# Nanobody design against a Bacteroidota type II toxin-antitoxin system RelE/ParE family toxin

Target: MRNYYFSRKALSDISKIYEYTYLQWSESQADKYYKLLINYCILISKNPHLGKKYDKIIPGLLGYHTKHHIIFYNIINENKIEIIRILGREMDLKNRLKKDNL

Starting nanobody, numbered sequentially along the chain: QVQLQESGGGLVQSGGSLRLSCAASRNIYAFIIIGWYRQAPGNQRELVASITFSGKTNYVDSVKGRFTISRDIAENTVYLQMNSLNPEDTAVYYCKGHIIISGLLYSYWGKGTQVTVSS

Folding the sequences together gives this model.
Amino acid sequence: MRNYYFSRKALSDISKIYEYTYLQWSESQADKYYKLLINYCILISKNPHLGKKYDKIIPGLLGYHTKHHIIFYNIINENKIEIIRILGREMDLKNRLKKDNL
Amino acid sequence: QVQLQESGGGLVQSGGSLRLSCAASRNIYAFIIIGWYRQAPGNQRELVASITFSGKTNYVDSVKGRFTISRDIAENTVYLQMNSLNPEDTAVYYCKGHIIISGLLYSYWGKGTQVTVSS
Repeated sequence: MRNYYFSRKALSDISKIYEYTYLQWSESQADKYYKLLINYCILISKNPHLGKKYDKIIPGLLGYHTKHHIIFYNIINENKIEIIRILGREMDLKNRLKKDNL
Repeated sequence: QVQLQESGGGLVQSGGSLRLSCAASRNIYAFIIIGWYRQAPGNQRELVASITFSGKTNYVDSVKGRFTISRDIAENTVYLQMNSLNPEDTAVYYCKGHIIISGLLYSYWGKGTQVTVSS
């Protein structure tokens, strides 16, 4: 059993990232970036407190910063996390995380 | 179990048309990308056209204006309409789908359908 799972919106986020990378770069690059993002999710699940606290936006929310994206997640229990969103670093994070979670 | 099944290949005269079908065992909108590839004898398998879950299409230059990729949710099928065929289009045509299942990315190939274009 995996120690992380995607919310519905996070699944949409990673699917759109894959689509974009496939169209703009290549199938090979899209596969590579997907695997990289999954490896980050695995790392976070093993070390849940690595993320930056975003309590001012949503209580309990953590964000792990990568080069191009921030992986937002909640800790469900000591060994399980939920991936909430995967958003570009330059996006309006407050708006994207709260009312307009697209 | 995810399966893709191609059909519609055959022998056609130069200048003719064929429509290939790729029937999916899962809702075609669940695939992030469905694409058509082809492989001629002695060559590597190459992308021909693709359609994304959001409906964006992409074509290689050699088929632009002649081939059209489309999908039909009611028949759960992706089509490749091939017009103005020439002998260089002779190949085995494959469909390939990319899908996320339980957080993992998978790709699936169909078994292929032969297209032969005679002079």

None of these binders has been made or assayed, and all structures and binding effects are computed predictions.

## CDR2 and CDR3 at target E19 and Y34

Round 1 edits the binder with S54->G, I100->V, L104->I and L105->V. Basically, these edits push predicted binding far below that of the starting nanobody, which remains the working design. G54 has no hydroxyl to keep the hydrogen bond to target E19. The shorter V100 gives up its packing against target L11 and Y34, and I104 leaves target R2, while V105 still meets target Y18 and Y34. The interface thins in both loops, so no single edit can be blamed.

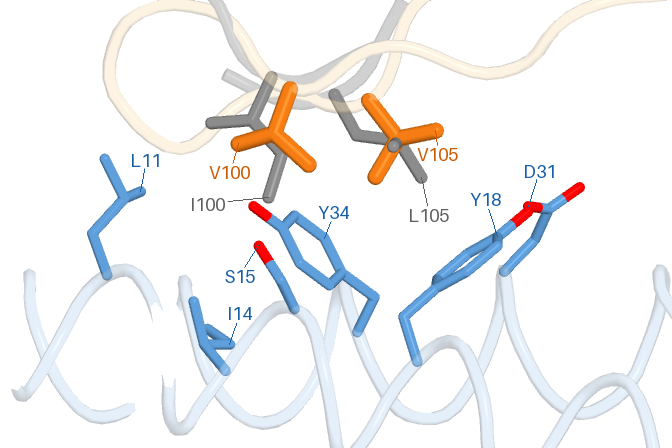
L105->V and I100->V near target L11, S15, Y18 and Y34, with old side chains in gray, new ones in orange and target residues in blue. Each close-up shows one of several predicted models, with close polar atoms joined by dashes; some don't hold up in repeat predictions, and the text doesn't count them.

Round 2 pairs T52->V with L105->M. The change hurts predicted binding badly and is dropped. Valine has roughly threonine's shape and still rests against target E19 and L23, but it cannot hydrogen-bond to E19. M105 keeps leucine's contacts and adds a backbone hydrogen bond to target Y34. The missing hydroxyl is the likelier cause, since it leaves a carboxylate beside a nonpolar group.

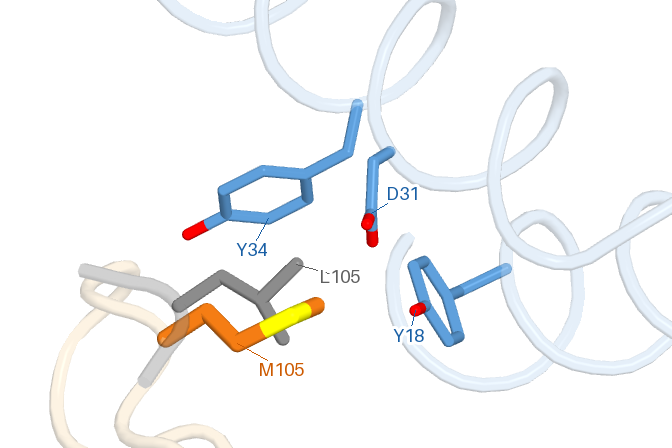
L105->M beside target Y18, D31 and Y34.

Round 3 brings H98->T and G103->A. With these, the binder may well bind the target more avidly, and both enter the working design. T98 gives up histidine's hydrogen bonds to target Y18 and E27 but stays against Y18. A103 keeps the backbone hydrogen bond to target Y34, and its methyl group reaches target Y4 and F6. Binder S50 also gains a hydrogen bond to target Y22. The new nonpolar contact may contribute, though neither edit is tried alone.

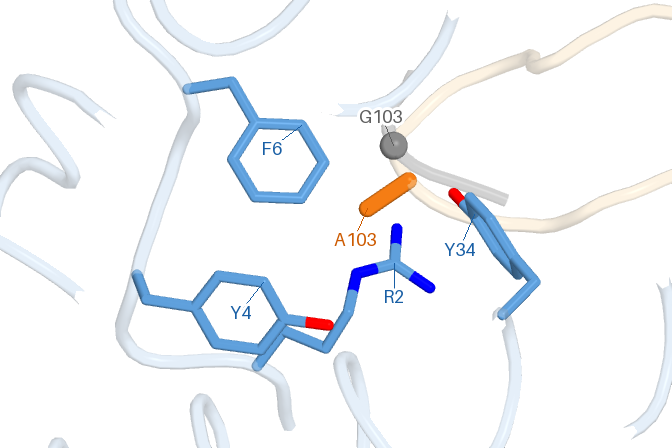
G103->A with target R2, Y4, F6 and Y34.

Round 4 tries T52->K and A103->Y. The predicted outcome, compared with the working design, is a heavy loss, and neither is kept. The complex has no reliable modelled arrangement, so new contacts cannot be read. T52 fits against target E19 and L23, and A103 against target Y4 and F6. Much larger side chains may not fit there, even with lysine's charge complementing E19.

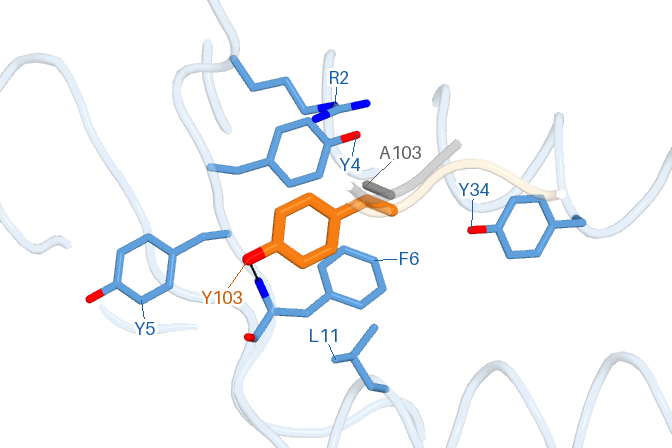
A103->Y among target Y4, F6, L11 and Y34.

## The aromatic face around target Y18

Round 5 combines I33->L and S102->D. This variant will presumably bind on par with the working design, which stays unchanged. L33 preserves the packing against target Y18 and Y22 and extends to E27. D102 loses serine's backbone hydrogen bond to target R2 and forms no salt bridge in its place. Binder T52 and T98 also slip from target L23 and Y18, respectively. These shifts either matter little or offset each other.

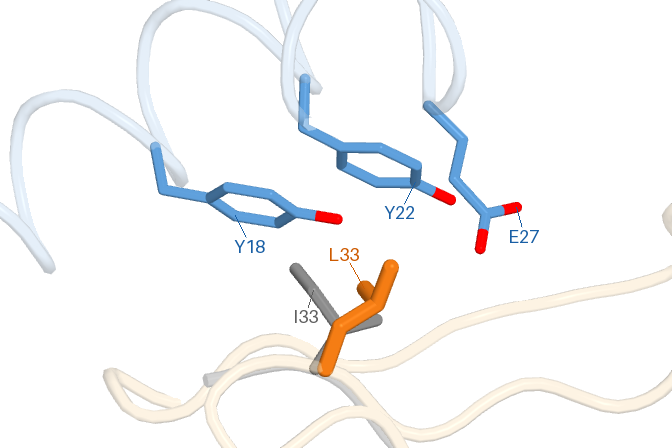
I33->L facing target Y18, Y22 and E27.

Round 6 makes F53->K and L104->W. The binder ends up binding worse in the prediction, so both are set aside. F53 lies across target S15, K16 and E19, whereas K53 only brushes E19. W104 reaches target R2, improving on leucine's faint contact with Y34. A broad ring probably covers this stretch of helix better than a flexible lysine, whose charge would also sit near target K16.

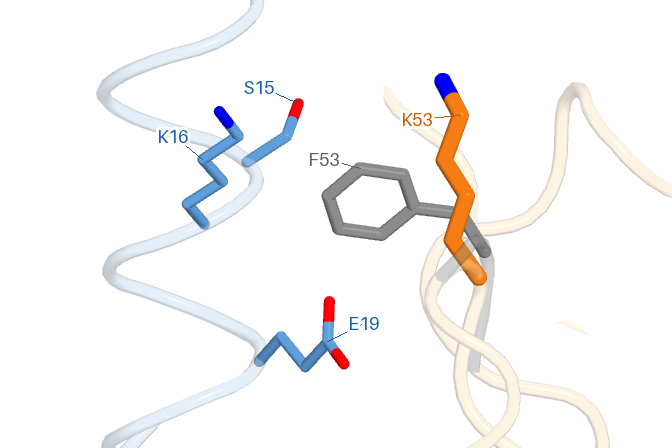
F53->K next to target S15, K16 and E19.

Round 7 introduces T98->Y and I100->W. Basically, the pair pushes predicted binding downward and is not adopted. Y98 adds a hydrogen bond to target E27, and W100 spreads over target F6, L11, I14 and Y34 while hydrogen-bonding to S15. Elsewhere, hydrogen bonds from binder S50 to target Y22 and from binder A103 to target Y34 disappear, although binder L105 gains one to Y34. The big rings may win local contact at the expense of the surrounding fit.

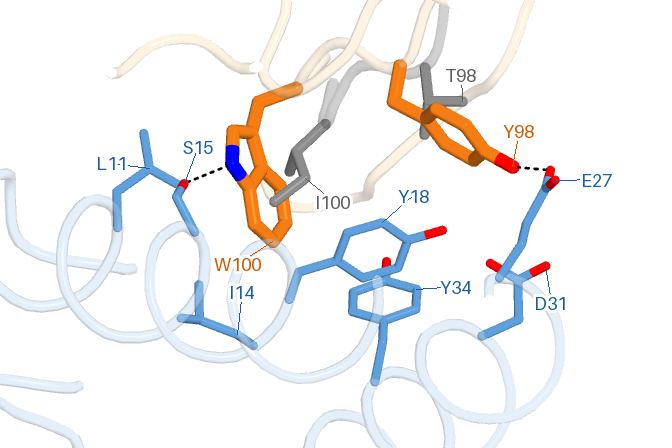
I100->W and T98->Y with target L11, I14, S15, Y18, E27 and Y34.

Round 8 installs N58->W and L105->W. The change is expected to hurt binding and goes no further. Like asparagine, W58 hardly engages the target. W105 retains target D31 and Y34 but trades Y18 for K35, and binder T98 loses Y18 too. Uncovering that tyrosine is a plausible cost of the added bulk.

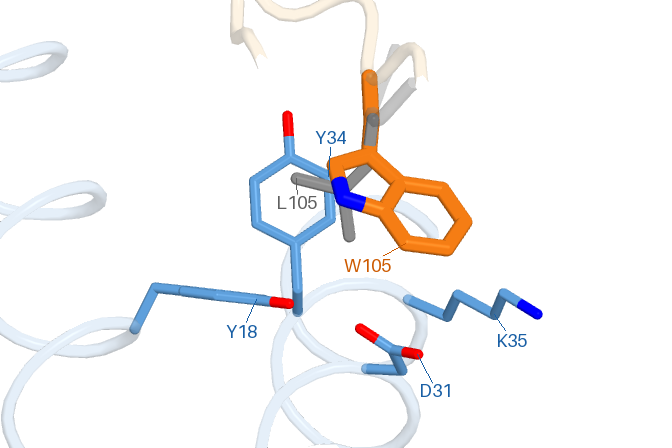
L105->W near target Y18, D31, Y34 and K35.

Round 9 applies S54->N, K56->G, I100->G and L104->Q. With these, the binder may well bind far less avidly, and the working design stands. The prediction settles on no dependable placement. The glycines remove the side chains that lie against target L23 (from K56) and target L11 and Y34 (from I100), and they make both loops more flexible. Either effect could contribute.

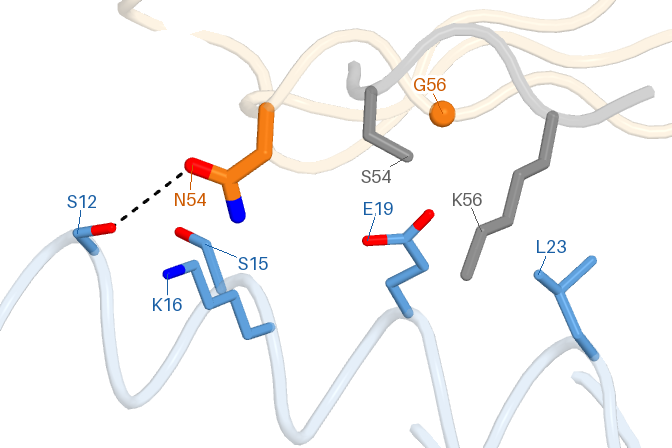
S54->N and K56->G near target S15, K16, E19 and L23.

Round 10 uses I33->L, S50->I, S54->I and L105->M. The predicted result against the working design is a large loss, so all are discarded. Again the binder's position is too uncertain to interpret. The isoleucines remove hydroxyls that hydrogen-bond to target Y22 (from S50) and E19 (from S54). They are stronger suspects than L33, which appears tolerated in round 5.

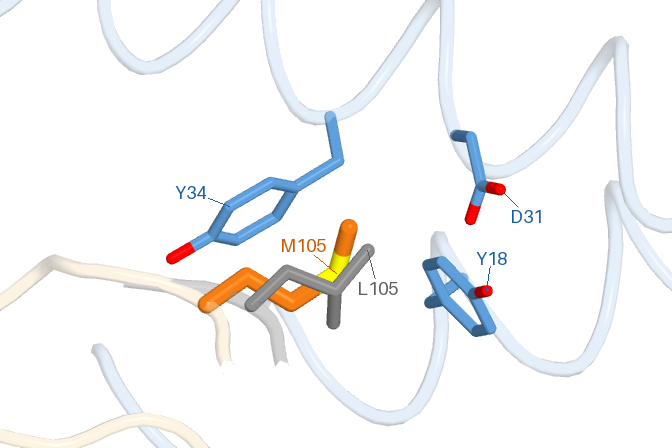
L105->M with target Y18, D31 and Y34.

Round 11 joins L104->I to L105->T. The variant will presumably bind much more weakly than the working design and is rejected. Position 104 only grazes target Y34 with either residue. T105 keeps Y34 but loses target Y18 and D31, while binder T98 and I100 come away from target Y18 and L11. A short, polar side chain at 105 probably covers this surface poorly.

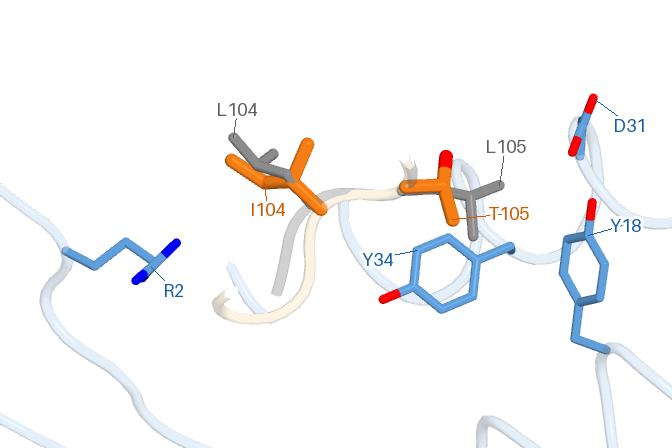
L105->T and L104->I near target R2, Y18, D31 and Y34.

## The CDR3 backbone and the contacts at target Y22

Round 12 consists of I33->V, N58->K, I101->D and S102->G. The binder ends up with better predicted binding, and all four carry forward into the working design. V33 still meets target Y18 and Y22. K58 reaches further than asparagine, lying against Y22 and hydrogen-bonding to its backbone.

In CDR3, I101 had no stable contact, but D101 makes a backbone hydrogen bond to target Y34, as binder L104 now does. G102 exchanges the backbone bond to target R2 for bonds to Y4 and Y34. Some packing against target F6, L11 and Y18 is lost. Glycine may let the loop turn so that its backbone meets the target, but the credit belongs to the whole set.

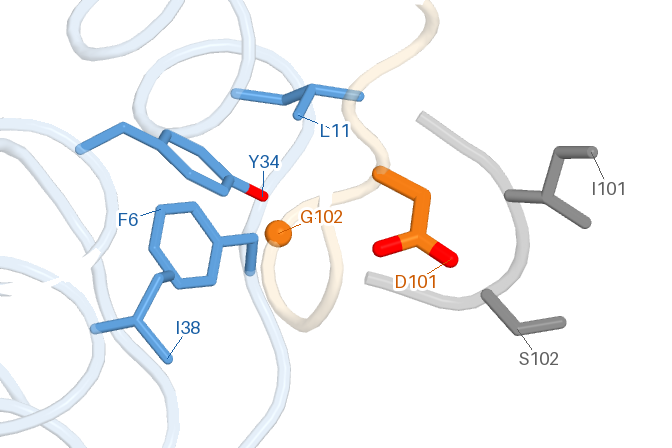
S102->G and I101->D near target F6, L11, Y34 and I38, with the old binder superimposed on the new pose.

Round 13 makes S50->D, S54->N, K56->S and G102->F. Basically, this pushes predicted binding sharply downward, and nothing is retained. CDR2 stays engaged: D50 holds target Y22, and N54 and S56 hydrogen-bond to target E19, though position 56 loses L23. F102, however, forfeits the backbone bonds to target Y4 and Y34, and binder A103 and L104 lose theirs to Y34. A bulky residue at 102 probably disrupts this loop shape.

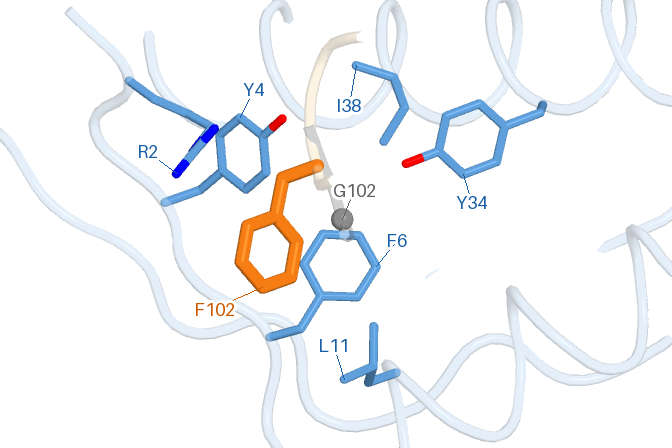
G102->F amid target R2, Y4, F6, L11 and Y34.

Round 14 combines V33->L, S50->G, K96->I and T98->P. The change greatly harms predicted binding and is dropped. L33 keeps target Y18 and Y22, and P98 rests on Y18. G50 loses its hydrogen bond and packing with target Y22, and I96 abolishes the salt bridge to target E27. Backbone bonds from binder D101 to target Y34 and binder G102 to target Y4 also go. These polar losses likely outweigh the new contacts from binder K58 to target L23 and W25.

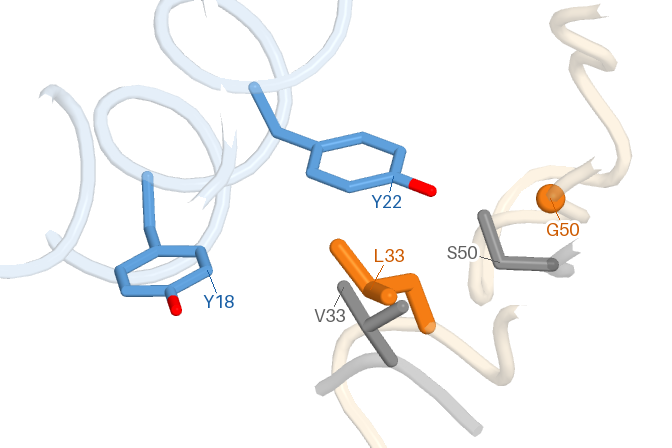
V33->L and S50->G facing target Y18 and Y22.

## The helix from target S15 to L23 and its neighbors

Round 15 tries I32->V and K56->F. With these, the binder may well bind just as before, and the working design is unchanged. V32 preserves contact with target S15 and Y18. F56 covers target L23 as lysine does and also touches E19. This suggests that position 56 supplies mainly nonpolar surface and can do without its charge.

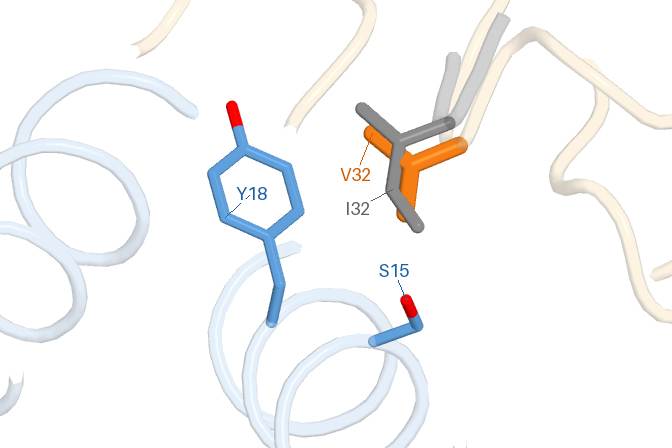
I32->V beside target S15 and Y18.

Round 16 brings T57->F, K58->R, L104->Q and L105->Q. Measured against the working design, the predicted outcome is a loss, and none is kept. Position 57 remains marginal, R58 adds a hydrogen bond to the backbone of target W25, and Q104 keeps its backbone bond to target Y34. Q105 stays on Y34 but swaps packing against target D31 for a hydrogen bond. Binder V33, S50 and D101 lose contacts with target Y18, Y22 and Y34, respectively. The contacts do not single out a cause.

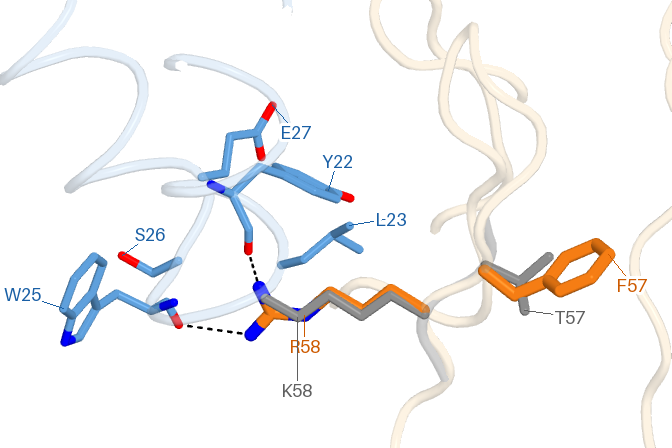
K58->R and T57->F near target Y22, L23 and W25.

Round 17 pairs I32->P with K56->N. The variant will presumably bind far more weakly than the working design, so it is set aside. N56 retains target L23 and gains a hydrogen bond to E19. P32 keeps target Y18 but loses S15, and the backbone bonds from binder D101 to target Y34 and binder G102 to target Y4 vanish. Proline's rigid backbone may distort CDR1 and disturb neighboring CDR3.

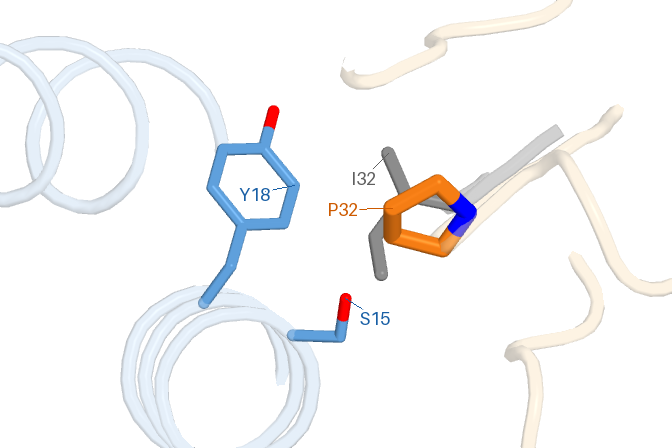
I32->P next to target S15 and Y18.

Round 18 makes F53->K and A103->G. As for this pair, the binder ends up with weaker predicted binding, and neither is adopted. K53 again fails to replace the ring's packing against target S15 and E19. G103 keeps its backbone bond to target Y34 but loses alanine's contact with R2, and the same D101 and G102 bonds break. This fits rounds 3 and 6, without isolating either edit.

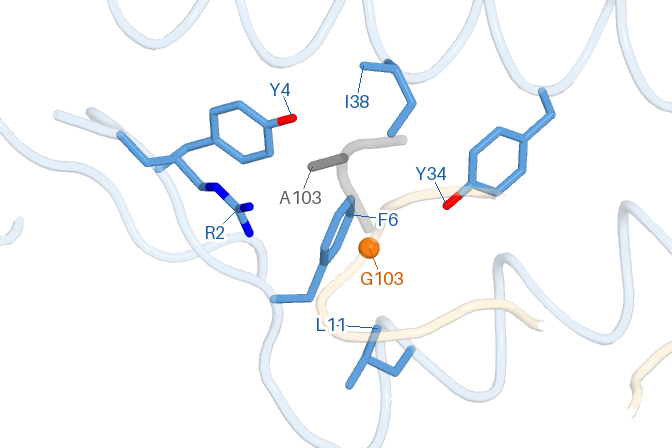
A103->G with target R2, Y4, F6 and Y34.

## What the target asks of a binder

The best design overall comes from round 12. It carries I33->V, N58->K, H98->T, I101->D, S102->G and G103->A, has a confidently modelled interface, and is predicted to bind far better than the starting nanobody.

Final sequence: QVQLQESGGGLVQSGGSLRLSCAASRNIYAFIVIGWYRQAPGNQRELVASITFSGKTKYVDSVKGRFTISRDIAENTVYLQMNSLNPEDTAVYYCKGTIIDGALLYSYWGKGTQVTVSS

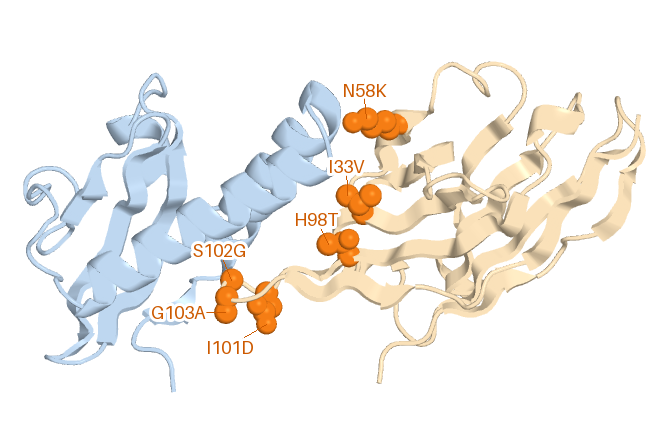
The whole final complex, with the target in pale blue, the binder in pale orange and side chains that differ from the start as orange spheres.

Because every round changes several residues, the preferences at individual positions are inferences. Along the target helix, the predictions favor small hydroxyl side chains: binder T52 and S54 at target E19, and binder S50 at target Y22. Around them they favor nonpolar cover, with I or V at binder 32 and a medium aliphatic residue at 33 against target Y18, F53 over target S15 and E19, and K or F at 56 against target L23. Binder K58 reaches the backbone of target Y22, while binder K96 and Y37 supply a salt bridge and a hydrogen bond to target E27.

At target Y34, the predictions favor a CDR3 that hydrogen-bonds through its backbone from D101 to L104, with glycine at 102 also reaching target Y4 and alanine at 103. Binder I100 and L105 flank this turn with medium hydrophobic side chains, and every replacement tried for either belongs to a variant with weaker predicted binding.

The predictions argue against stripping the CDR2 hydroxyls or the charge at binder 96, against lysine at 53 or proline at 32, and against large aromatics at 98, 100, 102, 103 or 105. Extra contact at one position is a poor guide when the hydrogen bonds around it are lost.